The target is a bacterial four helix bundle protein.

Target sequence: MNQKLFRFEDLAIWQTSIEVGDELYSIADTLEAKRLYRFAEQLRGAAMSISNNIAEGSGSASANEFRQFLNYARRSCYECANILVVVQRRNQIDENEKQRLFIDLANLSRKIYNFQQSIRI

Starting binder sequence: RLEITDEEFVELDWAEHVRAVTEAVDERRAEYAARHGMTVEETYHTDFPTEEELDELLAEVHDDFLREFRRRLR

Co-folded model of the target and the binder:
Amino acid sequence: MNQKLFRFEDLAIWQTSIEVGDELYSIADTLEAKRLYRFAEQLRGAAMSISNNIAEGSGSASANEFRQFLNYARRSCYECANILVVVQRRNQIDENEKQRLFIDLANLSRKIYNFQQSIRI
Amino acid sequence: RLEITDEEFVELDWAEHVRAVTEAVDERRAEYAARHGMTVEETYHTDFPTEEELDELLAEVHDDFLREFRRRLR
């Protein structure tokens, strides 16, 4: 049943951001279990910002407002990618795990950018 | 590119639009990969699509989408 109450629920980029976010939250949980609280909280904040910004942007009154929120969502993808590199280099996650999420974040970032550019005025 | 009014922005099916954009870009990437004898994954390490190529494609998708929306309002 595809009856949704909010416009963002059907957006593929939002749906993907939720899925990627779930993976990042799982990484943050492992960091927290290792007592790496700062890294865990930074990663959670960045990951949540991706979907938050897409969702908030979908409620905009204009394309220009939506585009700015999409820009913030993309920046949060980059922030997540950076944190993954930092924790991988400290041997807190392995290279294969980092690379898989890196690919997922890059793909999401590109899809957001493509949509952002498609609604340029 | 056709301009979207604020009234149209509120009424447009952005889920359909996002899907159309993604499909168009994916199709062009697959064509590029085939033309250059590489996998789709390998194309992410090339310059494809250039900014100009992407802008042209997205303008076509945008205008087609908006024209169809406006046609249905009549």
């Amino acid at each position: 049943m595809n009856q949704k109450l909010f416009r963002f629920e059907d957006l593929a980029i939002w749906q993907t951001s939720i899925e990627v976010g779930d993976e990042l939250y799982s990484i943050a949980d492992t960091l927290e279990a290792k007592r790496l609280y700062r890294f865990a909280e930074q990663l959670r904040g960045a990951a949540m910002s991706i979907s938050n910004n897409i969702a908030e942007g979908s409620g905009s009154a204009s394309a220009n407002e939506f585009r700015q929120f999409l820009n913030y969502a993309r920046r949060s993808c980059y922030e997540c990618a950076n944190i993954l590199v930092v924790v991988q280099r400290r041997n807190q996650i392995d290279e294969n795990e980092k690379q898989r999420l890196f690919i997922d974040l890059a793909n999401l970032s590109r899809k957001i950018y493509n949509f952002q550019q498609s609604i340029r005025i | 590119r056709l301009e979207i009014t604020d009234e149209e922005f509120v009424e447009l099916d952005w889920a359909e639009h996002v899907r159309a954009v993604t499909e168009a870009v994916d199709e062009r990437r697959a064509e590029y990969a085939a033309r250059h004898g590489m996998t789709v994954e390998e194309t992410y390490h090339t310059d494809f699509p250039t900014e100009e190529e992407l802008d042209e494609l997205l303008a076509e998708v945008h205008d087609d989408f908006l024209r169809e929306f406006r046609r249905r309002l009549r």

All structures and binding effects described here come from computational prediction, not from measurement.

## Candidate 1: R1→G/E11→I

Binder R1, in a loop, hydrogen-bonds to the backbone of target Q117 and lies near the similarly charged target R120. Binder E11, in helix 1, grazes target R7. Does R1→G/E11→I loosen the predicted hold on the target?

Result: Yes, greatly. No reliable binding arrangement emerges, and the starting design remains the current lead. Losing the hydrogen bond may matter, but neither substitution is tested alone.

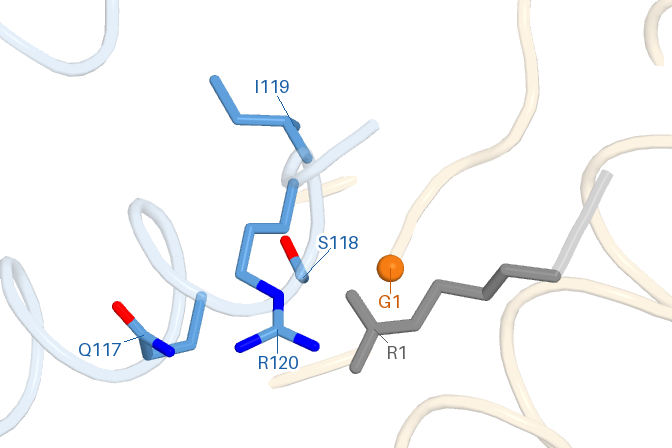
R1→G overlaid on the earlier pose, with the old side chain gray, the new residue orange and target Q117 to R120 blue. The close-ups each come from a single predicted structure, whose polar contacts are dashed; a bond that most other predictions lack is treated as absent in the text.

## Candidate 2: A15→L/E41→A

Binder A15, in helix 2, rests against target D10, while binder E41, in helix 3, has no lasting target contact. Does A15→L/E41→A compromise predicted recognition?

Result: Yes, severely, and the binder cannot be placed with confidence. Leucine may be too bulky beside target D10, though the other substitution could contribute.

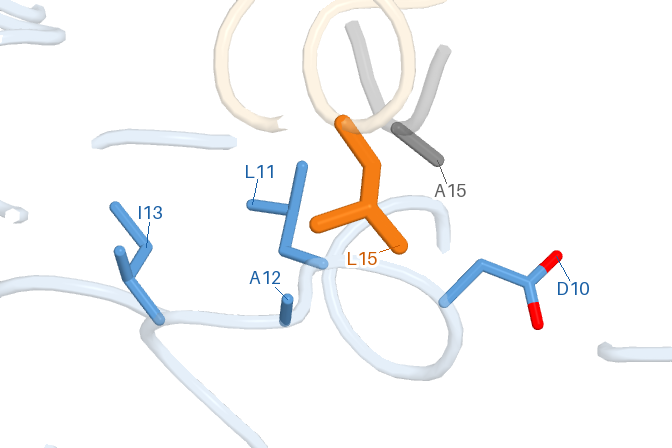
A15→L overlaid on the earlier pose, with target D10 to I13.

## Candidate 3: V21→I/E41→R

Binder V21, in helix 2, touches target N114, and binder E41 has no steady partner. Up, down or flat: predicted binding after V21→I/E41→R?

Result: Far down. With no dependable model of the complex, contacts cannot show whether added bulk or reversed charge is responsible.

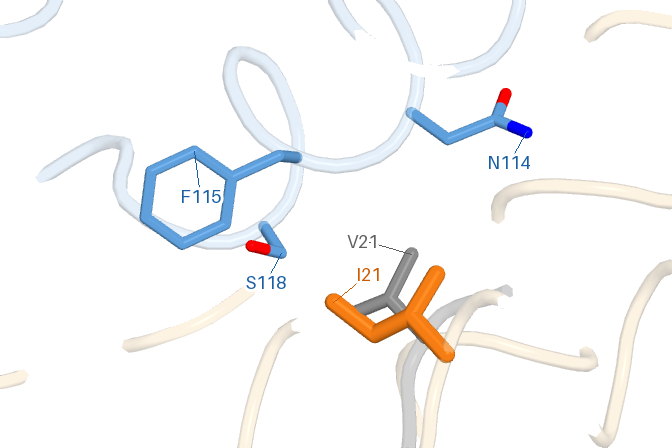
V21→I with target N114, F115 and S118.

## Candidate 4: L12→A

Binder L12, in the loop after helix 1, hydrogen-bonds through its backbone to target R7. Does L12→A reduce the modelled hold?

Result: Yes, sharply, leaving the binder's position uncertain. Alanine offers the same backbone groups, so that bond does not explain the loss.

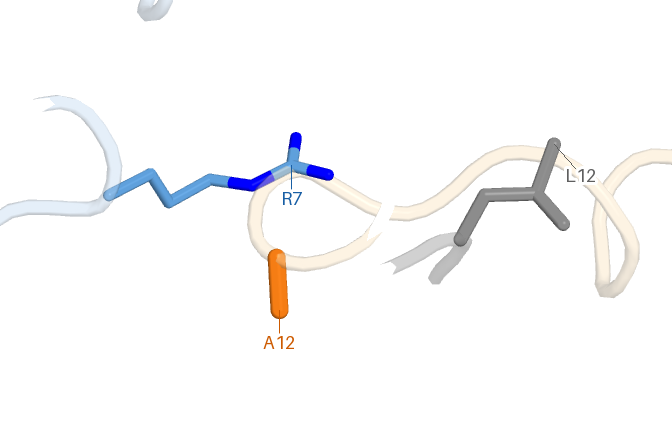
L12→A overlaid on the earlier pose, with target R7.

## Candidate 5: V10→Q

Binder V10, in helix 1, also bonds to target R7 through its backbone. Does V10→Q impair computed recognition?

Result: Yes, recognition is predicted to suffer, and no trustworthy placement appears. The known contact gives no clear reason, since it does not involve the side chain.

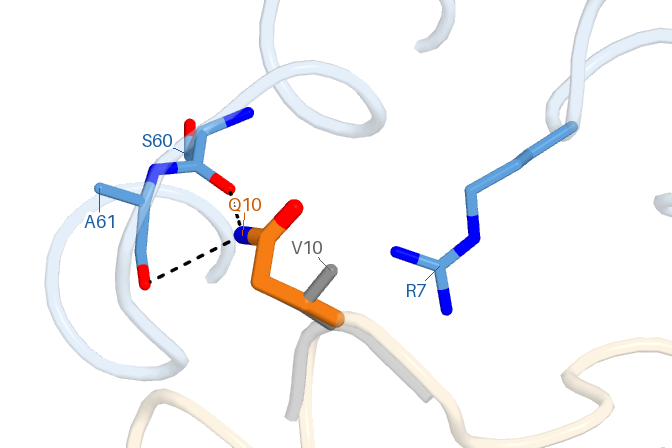
V10→Q with target R7, S60 and A61.

## Candidate 6: D6→Y

Binder D6, in helix 1, lightly brushes target A61 and S62. Is predicted binding up, down or flat after D6→Y?

Result: Steeply down, with no convincing bound arrangement. A short acidic side chain may suit this spot better than a large ring, though such faint contacts are thin evidence.

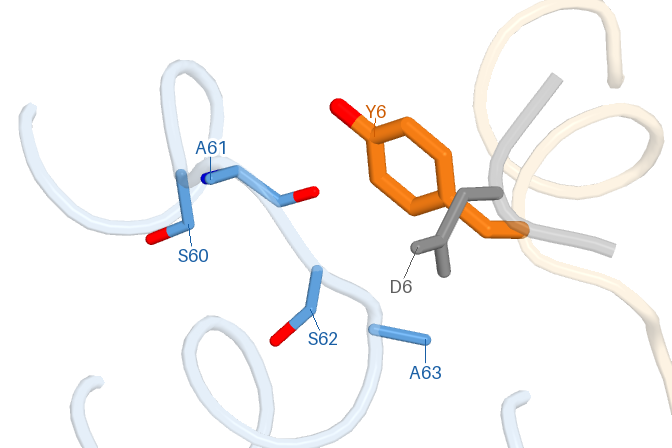
D6→Y with target S60 to A63.

## Candidate 7: D6→G/V25→L

Binder D6 skims target A61 and S62, and binder V25, in helix 2, just reaches target N114. Does D6→G/V25→L compromise modelled recognition?

Result: Yes, badly, and the complex is uncertain. Glycine may destabilize helix 1, or leucine may fit poorly, but the effects cannot be separated.

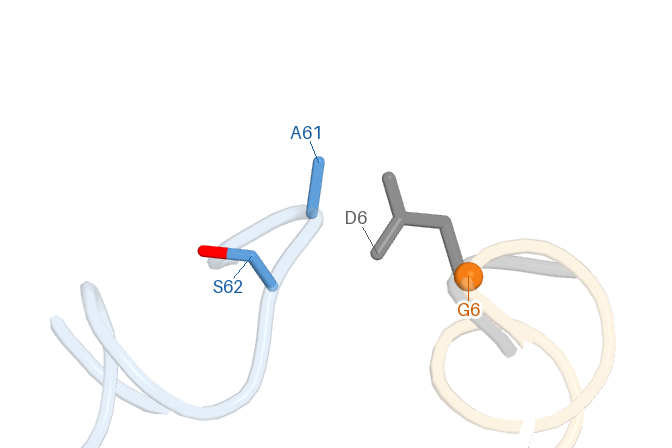
D6→G with target A61 and S62.

## Candidate 8: L58→A

Binder L58, in helix 4, nestles against target N114, Q117 and S118. Does L58→A weaken the predicted grip?

Result: Yes, by a wide margin, with no reliable placement. Alanine is probably too small to cover this stretch of target helix. The starting design is still the current lead.

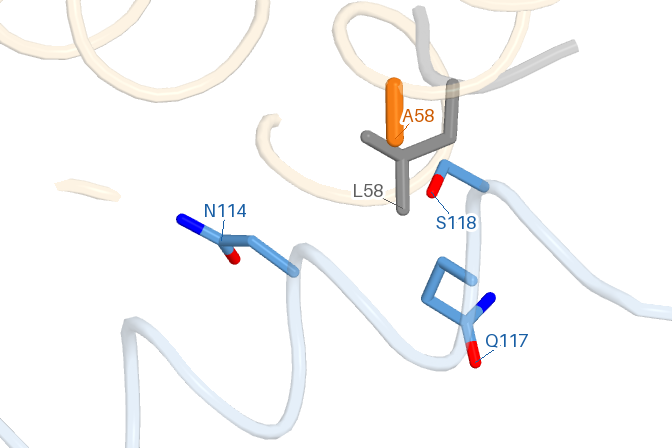
L58→A with target N114, Q117 and S118.

## Candidate 9: V18→E

Binder V18, in helix 2, makes nonpolar contact with target I13 and F115. Up, down or flat: computed binding after V18→E?

Result: Far up, and this becomes the current lead. Binder E18 lies against target L11, A12 and F115 and hydrogen-bonds to the backbone of target A12 and I13. Those residues begin a helix, where free backbone NH groups probably welcome a negative charge.

Binder H17 and H62 also gain bonds to the backbone of target S118 and R120, respectively, while binder R1 and V10 lose their hydrogen bonds.

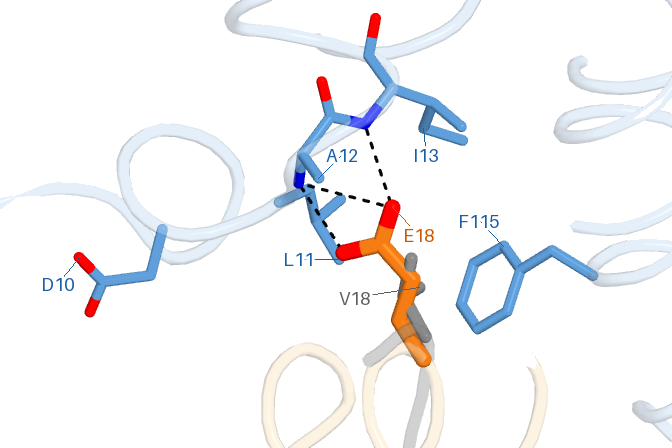
V18→E with target D10 to I13 and F115.

## Candidate 10: F9→M/L58→I

Binder F9, in helix 1, covers target S60 to A63 and F66, and its backbone bonds to target R7. Binder L58 meets target N114, Q117 and S118. Does F9→M/L58→I reduce the expected hold?

Result: Yes, greatly. Binder M9 no longer reaches target S60, and binder I58 leaves target N114. Other contacts shift too, with binder H17 losing target F115. The flat aromatic ring may fit better than flexible methionine, but its role is not isolated.

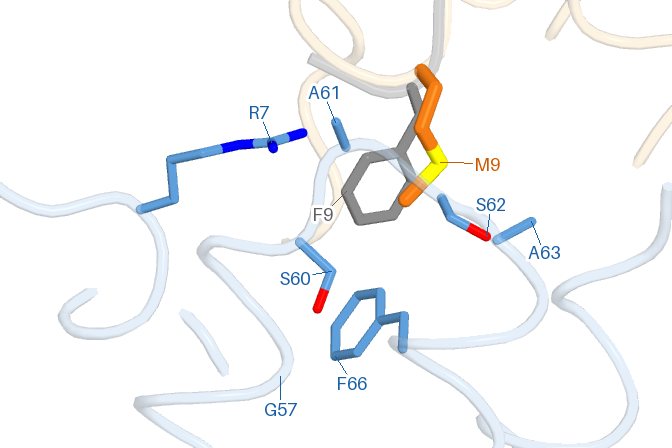
F9→M with target R7, S60 to A63 and F66.

## Candidate 11: E18→L/L54→V

Binder E18 bonds to the backbone of target A12 and I13, and binder L54, in helix 4, leans on target Y113. Does E18→L/L54→V compromise predicted recognition?

Result: Yes, severely. Binder L18 keeps the nonpolar contacts but cannot form those hydrogen bonds, while binder V54 loses target Y113 and only grazes target N114. Either loss could account for the drop, which comes even though binder R1 and V10 regain their bonds.

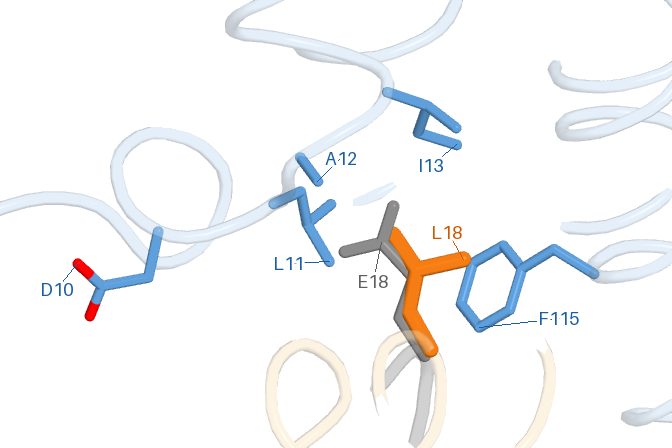
E18→L with target D10 to I13 and F115.

## Candidate 12: H62→F

Binder H62, in helix 4, touches target R120 and hydrogen-bonds to the backbone of target S118 and R120. Is modelled binding up, down or flat after H62→F?

Result: Up, so H62→F joins V18→E in the current lead. Binder F62 gives up the hydrogen bonds but stays against target R120. Binder I4 now touches target A63, and binder V10 recovers its bond to target R7. A nonpolar ring may be easier to bury here than histidine, whose bonds compete with water.

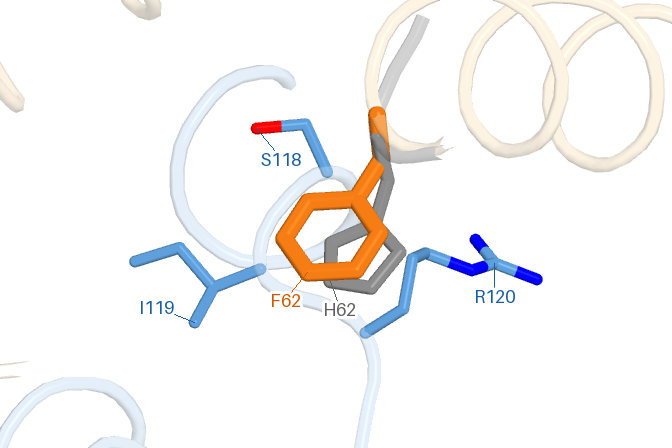
H62→F with target S118, I119 and R120.

## Candidate 13: E18→Q

Binder E18 contacts target L11, A12, I13 and F115, bonding to the target backbone at A12 and I13. Does E18→Q loosen the computed hold?

Result: Yes, the predicted hold is reduced. Binder Q18 keeps those bonds but loses its packing against target A12, and binder H17 loses its bond to the backbone of target S118. Since glutamine is similar in shape but neutral, the charge itself probably helps.

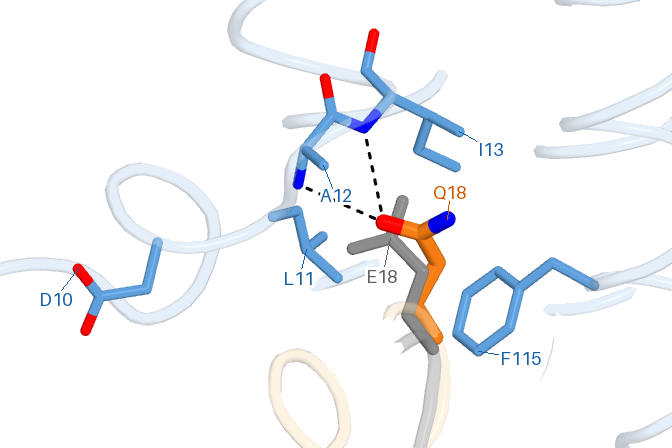
E18→Q with target D10 to I13 and F115.

## Candidate 14: D6→E/A15→R

In the current lead, binder D6 rests on target S62 and binder A15 on target D10. Does D6→E/A15→R impair predicted recognition?

Result: Yes, heavily. Binder E6 only brushes target A61, binder R15 touches target D10 without forming a salt bridge, and binder I4 leaves target A63. Short side chains may fit these sites better, though neither substitution can be blamed alone.

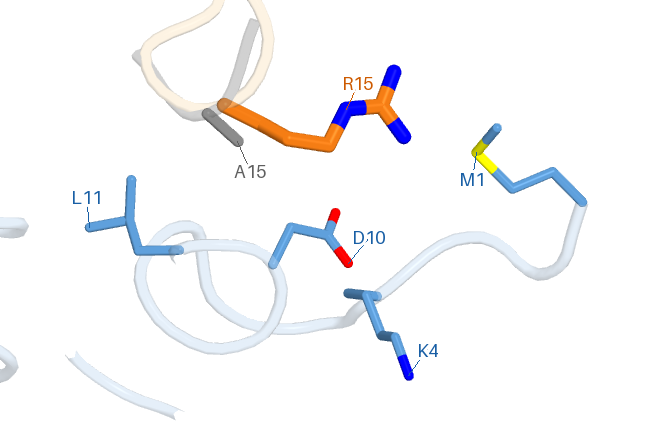
A15→R with target M1, K4, D10 and L11.

## Candidate 15: E3→R/L12→A

Binder E3, in the opening loop, makes no steady target contact, and the backbone of binder L12 bonds to target R7. Up, down or flat: predicted binding after E3→R/L12→A?

Result: Up, and both substitutions enter the current lead. Binder R3 hydrogen-bonds to the backbone of target I121, and binder A12 retains the bond to target R7. Binder F62 gains target I119, while binder I4 and W14 lose target A63 and F66, respectively.

Arginine may suit the negatively charged end of the target chain. L12→A alone fares very poorly in the starting design, so its effect may depend on the accompanying sequence.

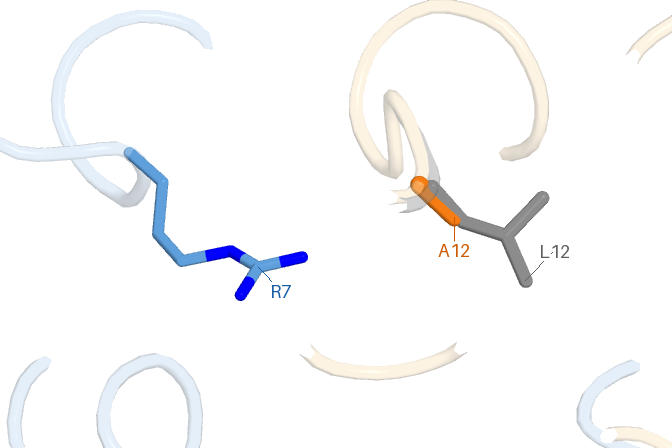
L12→A with target R7.

## Candidate 16: L58→V

Binder L58 still sits against target N114, Q117 and S118. Does L58→V reduce the modelled hold?

Result: No, the predicted hold is about the same, and the current lead keeps leucine. Binder V58 retains target Q117 and S118, while binder L54 picks up target N114. Valine apparently provides enough bulk here, where alanine in the starting design does not.

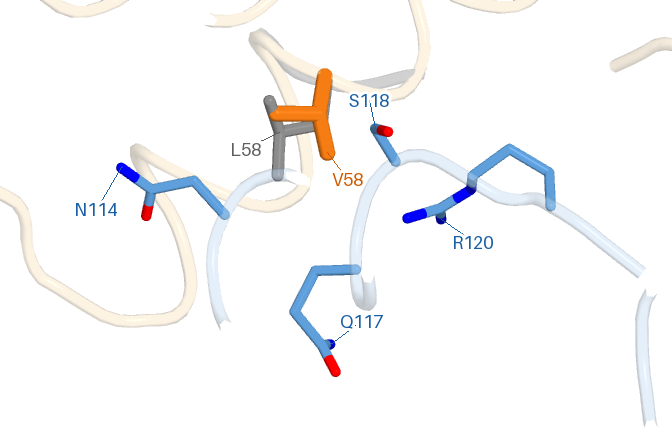
L58→V with target N114, Q117, S118 and R120.

## Candidate 17: F62→H

Binder F62 lies against target I119 and R120. Does F62→H compromise computed recognition?

Result: Yes, predicted recognition declines, so phenylalanine stays. Binder H62 bonds to the backbone of target S118 and still touches target R120, but loses target I119. This again suggests that nonpolar contact is worth more here than a hydrogen bond.

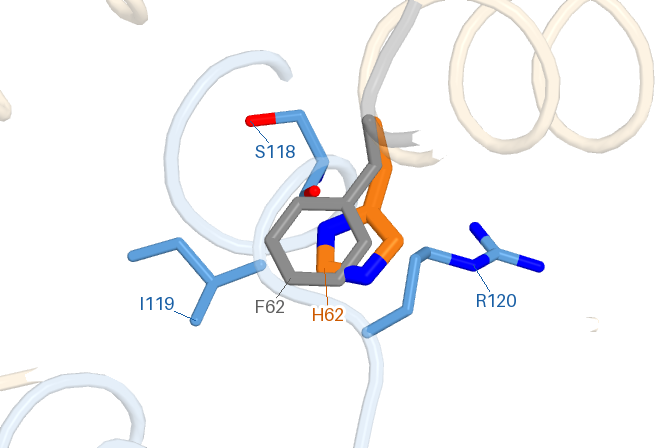
F62→H with target S118, I119 and R120.

## What the predictions favor

The best design overall is candidate 15, which carries E3→R/L12→A/V18→E/H62→F. It has a confidently modelled interface and is predicted to bind far better than the starting design.

Final binder sequence: RLRITDEEFVEADWAEHERAVTEAVDERRAEYAARHGMTVEETYHTDFPTEEELDELLAEVFDDFLREFRRRLR

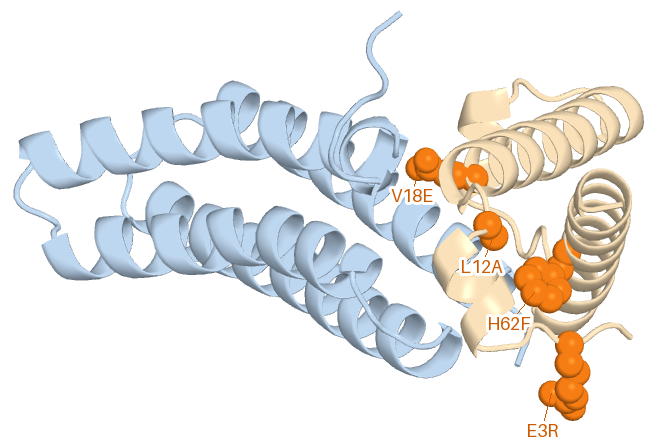
The final complex, with the target pale blue, the binder pale orange and side chains that differ from the start as orange spheres.

The predictions most clearly favor glutamate at binder position 18, facing the backbone of target A12 and I13, and phenylalanine at binder position 62, against target I119 and R120. Binder position 58 appears to need a branched nonpolar side chain, with leucine and valine about equal. Binder R3 and A12 are supported only as a pair.

The rest of the modelled interface rests largely on binder F9 over target S60 to A63 and F66, binder W14 and H17 on target F115, binder L54 on target Y113, a salt bridge from binder D55 to target R120, and binder backbone bonds to target R7.

On the binder, the predictions argue against valine or glutamine at 18, histidine at 62, alanine at 58, tyrosine at 6 and glutamine at 10. More tentatively, because the evidence comes from paired substitutions, they favor keeping position 15 small, position 9 aromatic and leucine at 54.